The nanobody covered a largely acidic surface on its target, a helix-turn-helix DNA binding domain protein from Caudoviricetes. One part of the site was a short turn between helices, with exposed backbone groups. The rest was an aspartate-bearing loop and a helix near the C-terminus.

Target sequence: MTVREKRIPLSPRLALDQFKEVWGDGYLLGDIATKLTCIEFEAMADLLLAIGVDERTIEAFEDDHSEGDDCGDMHCRCGDTDCIEERTKA

Starting nanobody: DVQLQASGGGSVQAGGSLRLSCVASQNISNFKSLGWYRQVPGSQRERVALIDYGIIRYAGSVEGRFTISRDNAKNSIYLQMNNLKPEDSAVYYCRARDFNKYWGQGTQVTVSS

Computed backbone of the complex, before any changes:
Amino acid sequence: MTVREKRIPLSPRLALDQFKEVWGDGYLLGDIATKLTCIEFEAMADLLLAIGVDERTIEAFEDDHSEGDDCGDMHCRCGDTDCIEERTKA
Amino acid sequence: DVQLQASGGGSVQAGGSLRLSCVASQNISNFKSLGWYRQVPGSQRERVALIDYGIIRYAGSVEGRFTISRDNAKNSIYLQMNNLKPEDSAVYYCRARDFNKYWGQGTQVTVSS
Repeated sequence: MTVREKRIPLSPRLALDQFKEVWGDGYLLGDIATKLTCIEFEAMADLLLAIGVDERTIEAFEDDHSEGDDCGDMHCRCGDTDCIEERTKA
Repeated sequence: DVQLQASGGGSVQAGGSLRLSCVASQNISNFKSLGWYRQVPGSQRERVALIDYGIIRYAGSVEGRFTISRDNAKNSIYLQMNNLKPEDSAVYYCRARDFNKYWGQGTQVTVSS
């Protein structure tokens, strides 16, 4: 009979270190970037920055995420005039 | 499999109102975002109104005139469109999102001067 063992979490400090090491990976971030909503992206990007992930990695993550946005969404990078006006308004 | 069915479009004179509805085939509380987009022939489909994790954003051209809302009990998303203008004429699509995007069929709105 197989008994399922309870997961033993890392201490908070070690958990953040491991998250940074694992999720500060350009390939992993790139795989999910277009699947995130703009709010999900912003929350992840801000956390990655706060825990010390390199800004270049975060910029690449934003570039990848932007390809999944529809016209008028916060991170859309299309050249449509109406979209440009929307995403540049104050 | 998620299906979205939009309805409520039609013809109306400028200054009029319409209410669009979108019914989802599953519980809309399962989606991370819910929104309305519109498309004029020859242009890209563009955001009109979006609920993303409870945060609501509108296109600048419709702010103050359009209101997005949801009714979880009816699995429905709505767009109340007031003070309609000819430039609001388009096919309106609802979108629901988890990790994937799901689009409705679209409903035509025509505003005449």

All structures and binding effects here were computed, and would need experiments to confirm them. Numbering is sequential along each chain, with no antibody scheme, and residues belong to the nanobody unless labelled as the target's. Each step was compared with the parent, the best design up to that point.

The first swap, S33→R in CDR1, was predicted to be severely damaging. The serine had only grazed target T37, and with arginine the nanobody could not be placed reliably. A positive charge might seem suited to an acidic target, but there was probably too little room here for so long a side chain.

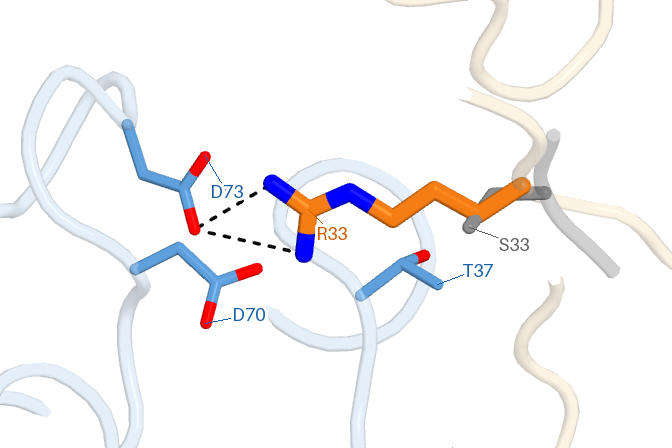
S33→R with target T37, D70 and D73, showing the old side chain in gray, the new one in orange and target residues in blue. Throughout, dashed lines are the polar contacts of just the one model drawn; the discussion ignores those that don't recur across predictions.

A59→R, in CDR2, was predicted to be advantageous. Alanine had scarcely reached target E86 and K89, whereas arginine lay against target D82 and formed a salt bridge with it. Elsewhere, Q44 gained contact with target C78, and R57 with target M74. Pairing with a carboxylate on the C-terminal helix was the likely benefit, and this design became the parent.

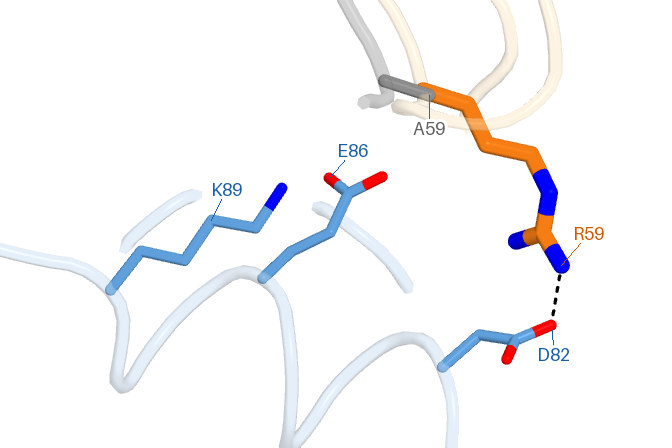
A59→R beside target D82, E86 and K89.

Combining R59→L with F99→M in CDR3 was damaging in the prediction. Leucine rested on target E86 but could not replace the salt bridge to target D82, while methionine lay against target K35 much as phenylalanine had. The lost charge pair seemed the likelier cause, though the swaps were not separated.

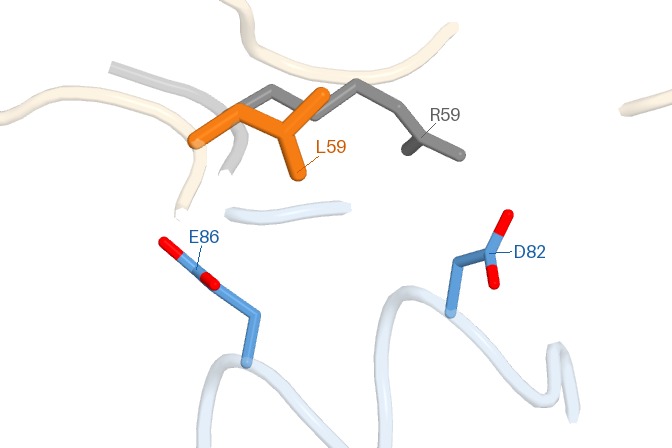
R59→L with target D82 and E86.

The next step, R59→N with F99→D, was also computed to be damaging. Asparagine touched target E86 and left target D82 without its bridge, suggesting that polarity was no substitute for charge. The aspartate contacted target K35 but formed no salt bridge with it, so the nanobody gained a negative charge without an evident return.

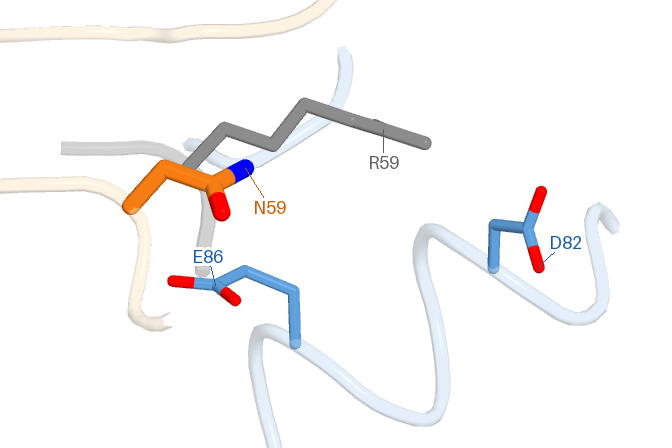
R59→N near target D82 and E86.

Lengthening a CDR2 acid by D52→E was predicted to be damaging. Aspartate had hydrogen-bonded to target T37 and to the backbone of target I39. Glutamate kept the backbone bond and still touched both residues, but lost the bond to target T37. The extra methylene presumably put the carboxylate out of register with the turn.

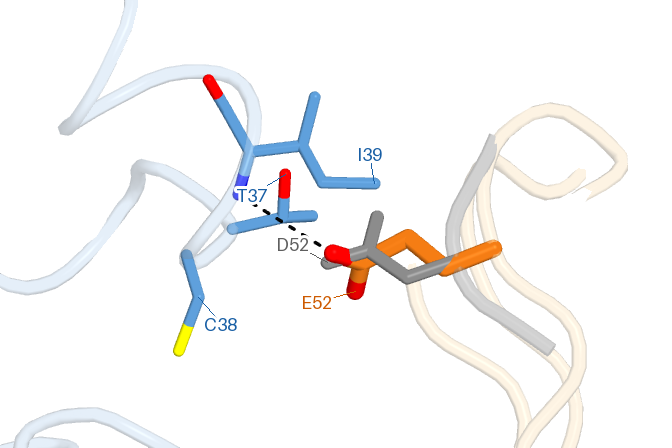
D52→E against target T37, C38 and I39.

R59→A together with F99→Y came out as damaging in the model. Returning to alanine removed the bridge to target D82, and tyrosine only brushed target K35, where phenylalanine had made firmer contact. This agreed with the earlier gain from arginine, although the tyrosine may have added to the cost.

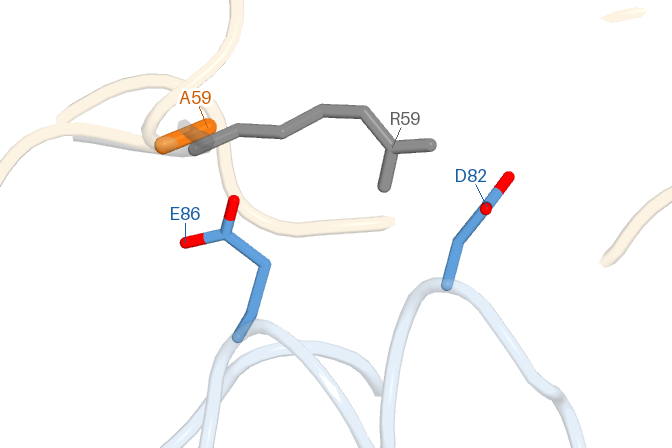
R59→A with target D82 and E86.

Y53→H, in CDR2, was predicted to be tolerated, with no real change, and the parent was kept. Histidine preserved the hydrogen bond and packing with target E40 but gave up the tyrosine's contact with target I39. New hydrogen bonds elsewhere, including one from K32 to the backbone of target K35, may have offset that loss.

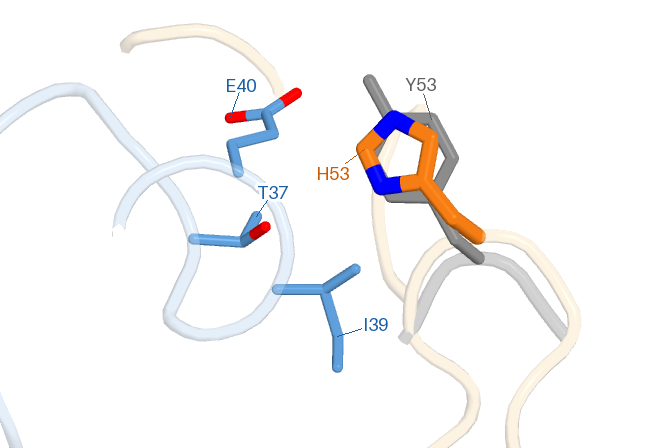
Y53→H beside target T37, I39 and E40.

For K32→Y in CDR1 with F99→W, the predicted effect was severely damaging. In the parent, K32 had lain against target T37 and E40 and formed a salt bridge with the latter. Tyrosine could not supply that charge, and both swaps added bulk. No dependable complex emerged, so these remained possible causes only.

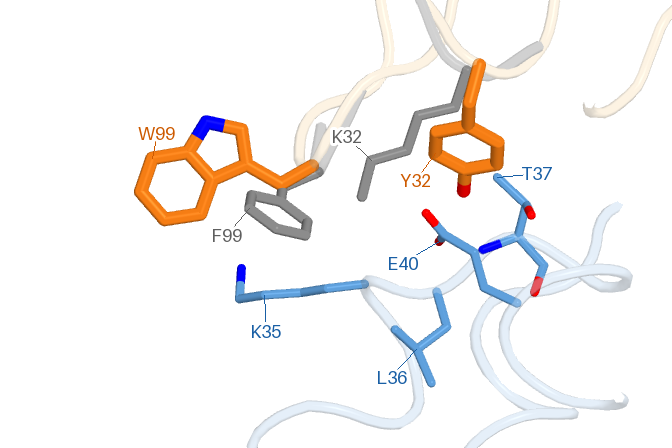
K32→Y and F99→W, laid onto the parent's pose, with target K35, L36, T37 and E40.

Two CDR3 swaps, R97→L and N100→D, were likewise predicted to be very damaging. R97 had hydrogen-bonded to the backbone of target T34 and L36 and rested on target T37, while N100 had no stable partner. The variant's placement was uncertain. A leucine side chain cannot donate to backbone carbonyls, but the added acid could also have hurt on this surface.

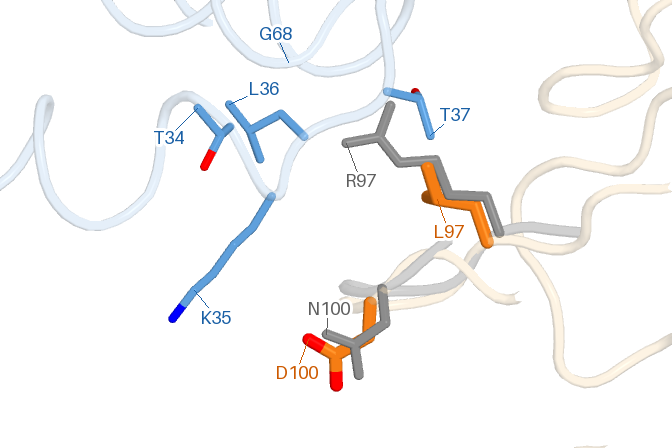
R97→L and N100→D with target T34 to T37 and G68.

Y58→G in CDR2, paired with F99→S, was computed to be heavily damaging. Y58 had made only glancing contact with target E86, and F99 had leaned on target K35. With both rings gone, no reliable binding mode was found. Those modest contacts hardly explained so large a loss; the glycine may have loosened the nanobody's own structure.

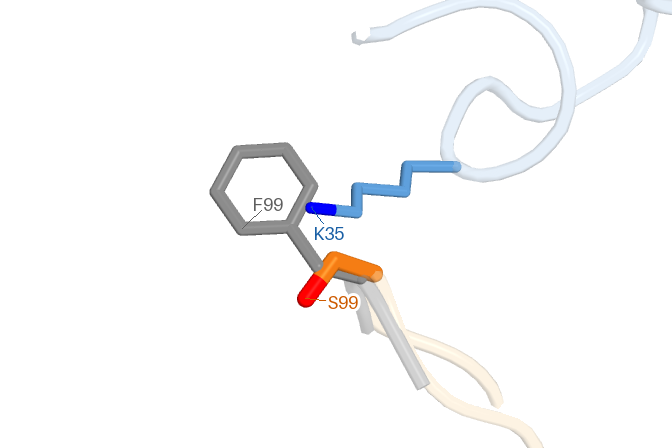
F99→S next to target K35.

The prediction for D52→G with N100→F was again severely damaging. Glycine removed the carboxylate that had bonded to target T37 and the backbone of target I39, while phenylalanine put a bulky ring at a position with no lasting contact. The complex could not be modelled with confidence. Since even glutamate had been costly at 52, losing the aspartate was the more obvious suspect.

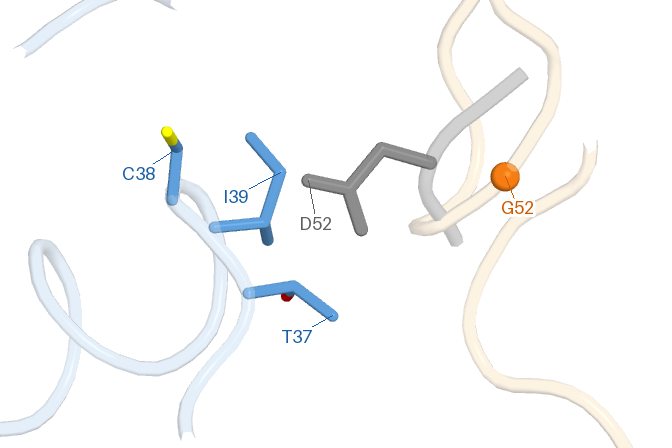
D52→G, laid onto the parent's pose, with target T37, C38 and I39.

K32→R was predicted to be tolerated, about level with the parent, and was not carried forward. Arginine retained the salt bridge to target E40 but lost the lysine's packing on target T37 and E40. In this setting, the charge appeared to matter more than the close fit.

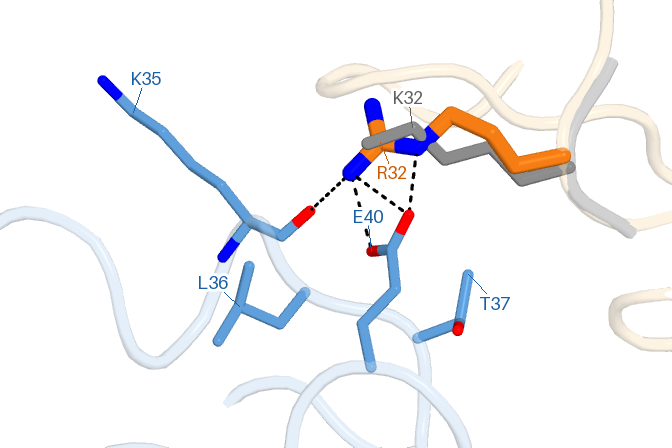
K32→R near target K35, L36, T37 and E40.

S33→A with F99→W was also tolerated in the model, leaving the parent in place. Alanine, like serine, just grazed target T37. Tryptophan spread across target I32, K35 and L36, yet the broader contact brought no net gain. Its acceptance here pointed toward K32→Y as the trouble in the earlier pair containing F99→W.

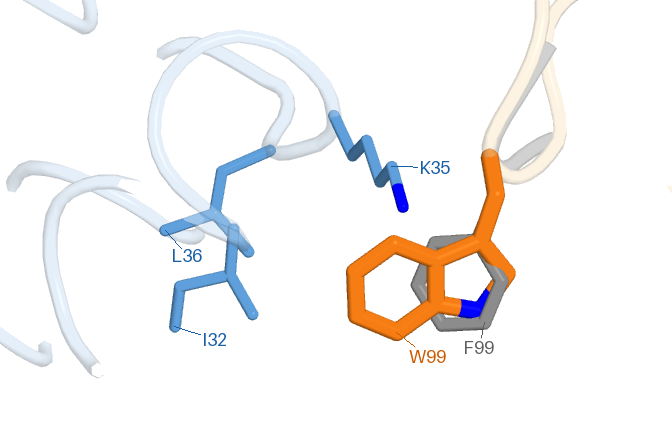
F99→W against target I32, K35 and L36.

R95→Y and D98→E, both in CDR3, were predicted to be damaging together. R95 had bridged target D70 and D73, and D98 had lightly touched target K35; neither replacement held a steady contact. K101 also lost its salt bridge to target D70, and W103 its packing there. R45 picked up a bridge to that aspartate, apparently too little to restore the grip on the acidic loop.

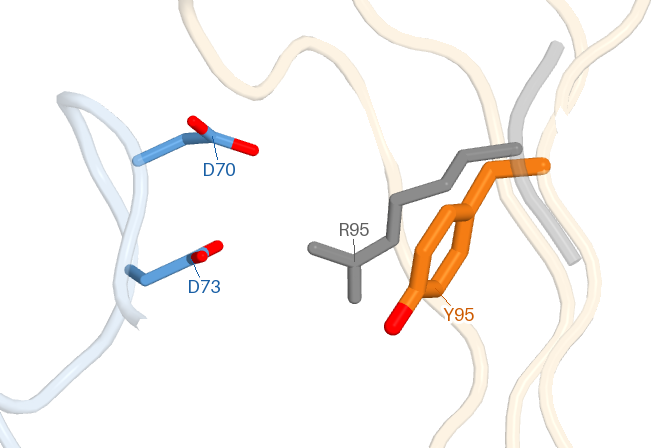
R95→Y with target D70 and D73.

The CDR2 swap L50→I was computed to be tolerated and essentially neutral, so it was not kept. Both isomers sat at the fringe of target D73, where moving a methyl branch had little to alter.

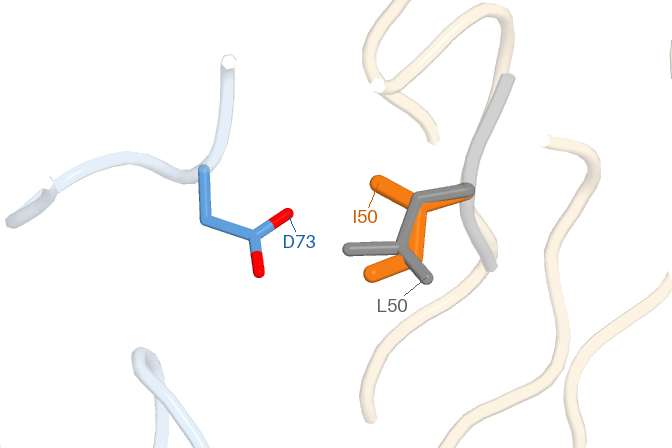
L50→I beside target D73.

Y53→W with R97→K was predicted to be advantageous, and both swaps joined R59 in the new parent. Tryptophan kept the tyrosine's packing on target I39 and E40 and its hydrogen bond to the latter. Lysine still rested on target T37 and bonded to the backbone of target T34, though no longer to that of target L36. Meanwhile, R59 shifted its packing from target D82 to E86. The contacts did not clearly explain the gain, and neither swap could be credited alone.

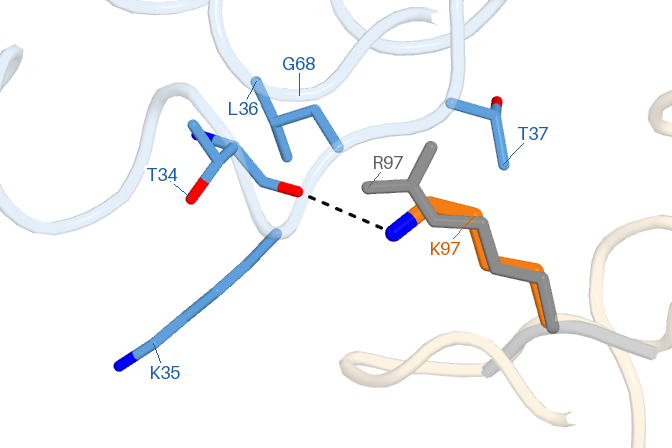
R97→K with target T34 to T37 and G68.

L34→V in CDR1 with F99→R was advantageous in the prediction, and both were kept. Neither leucine nor valine at 34 made steady contact with the target. Arginine preserved the packing on target K35, added a hydrogen bond to its backbone and formed a salt bridge with target E40. K32 lost its contacts with target T37 and E40, while S33 settled against target T37. R99 thus seemed to take over the role of K32, although an internal effect of the valine could not be excluded.

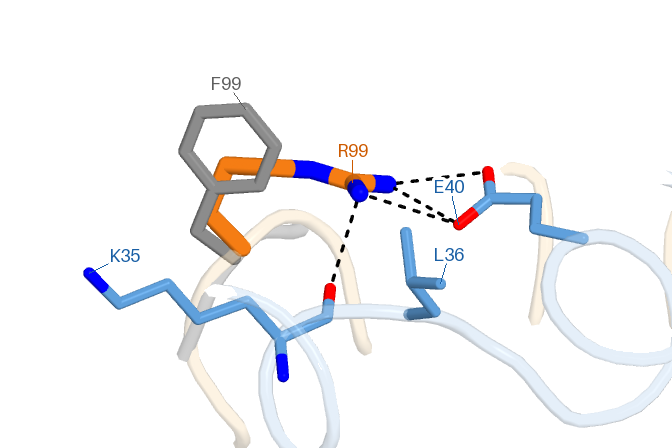
F99→R with target K35, L36 and E40.

That step produced the best design of the run, carrying L34→V, Y53→W, A59→R, R97→K and F99→R. It was predicted to be far better than the starting nanobody, with a confidently modelled interface.

Final nanobody: DVQLQASGGGSVQAGGSLRLSCVASQNISNFKSVGWYRQVPGSQRERVALIDWGIIRYRGSVEGRFTISRDNAKNSIYLQMNNLKPEDSAVYYCRAKDRNKYWGQGTQVTVSS

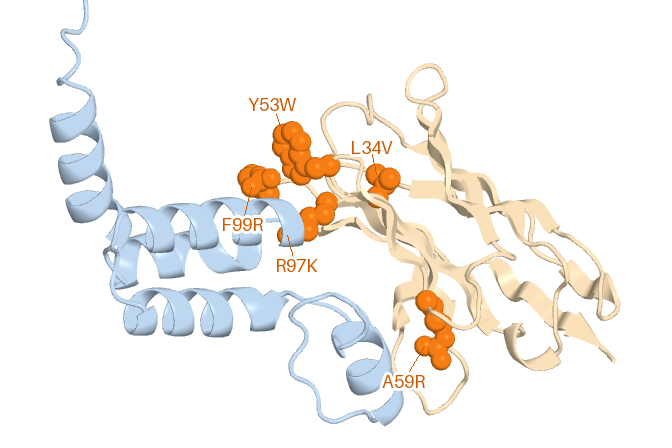
The whole final complex, with the target pale blue, the nanobody pale orange and the side chains that differ from the start as orange spheres.

Overall, the predictions favored long, positive side chains placed where they could reach the target's acids: R59 for target D82, R95 and K101 for the loop containing target D70 and D73, and a basic residue at 32 or 99 for target E40. Framework residues Y37, R47 and W103 also held the loop, though they were never varied. At the turn, the favored arrangement was a short aspartate at 52, a small residue at 33, an aromatic ring capable of hydrogen bonding at 53, and a basic donor at 97 for the target's backbone.

The predictions argued against arginine at 33, lengthening D52 and giving up the charge at 59. On the weaker evidence of paired swaps, they also discouraged uncharged replacements for K32, R95 or R97, and glycine at 52 or 58.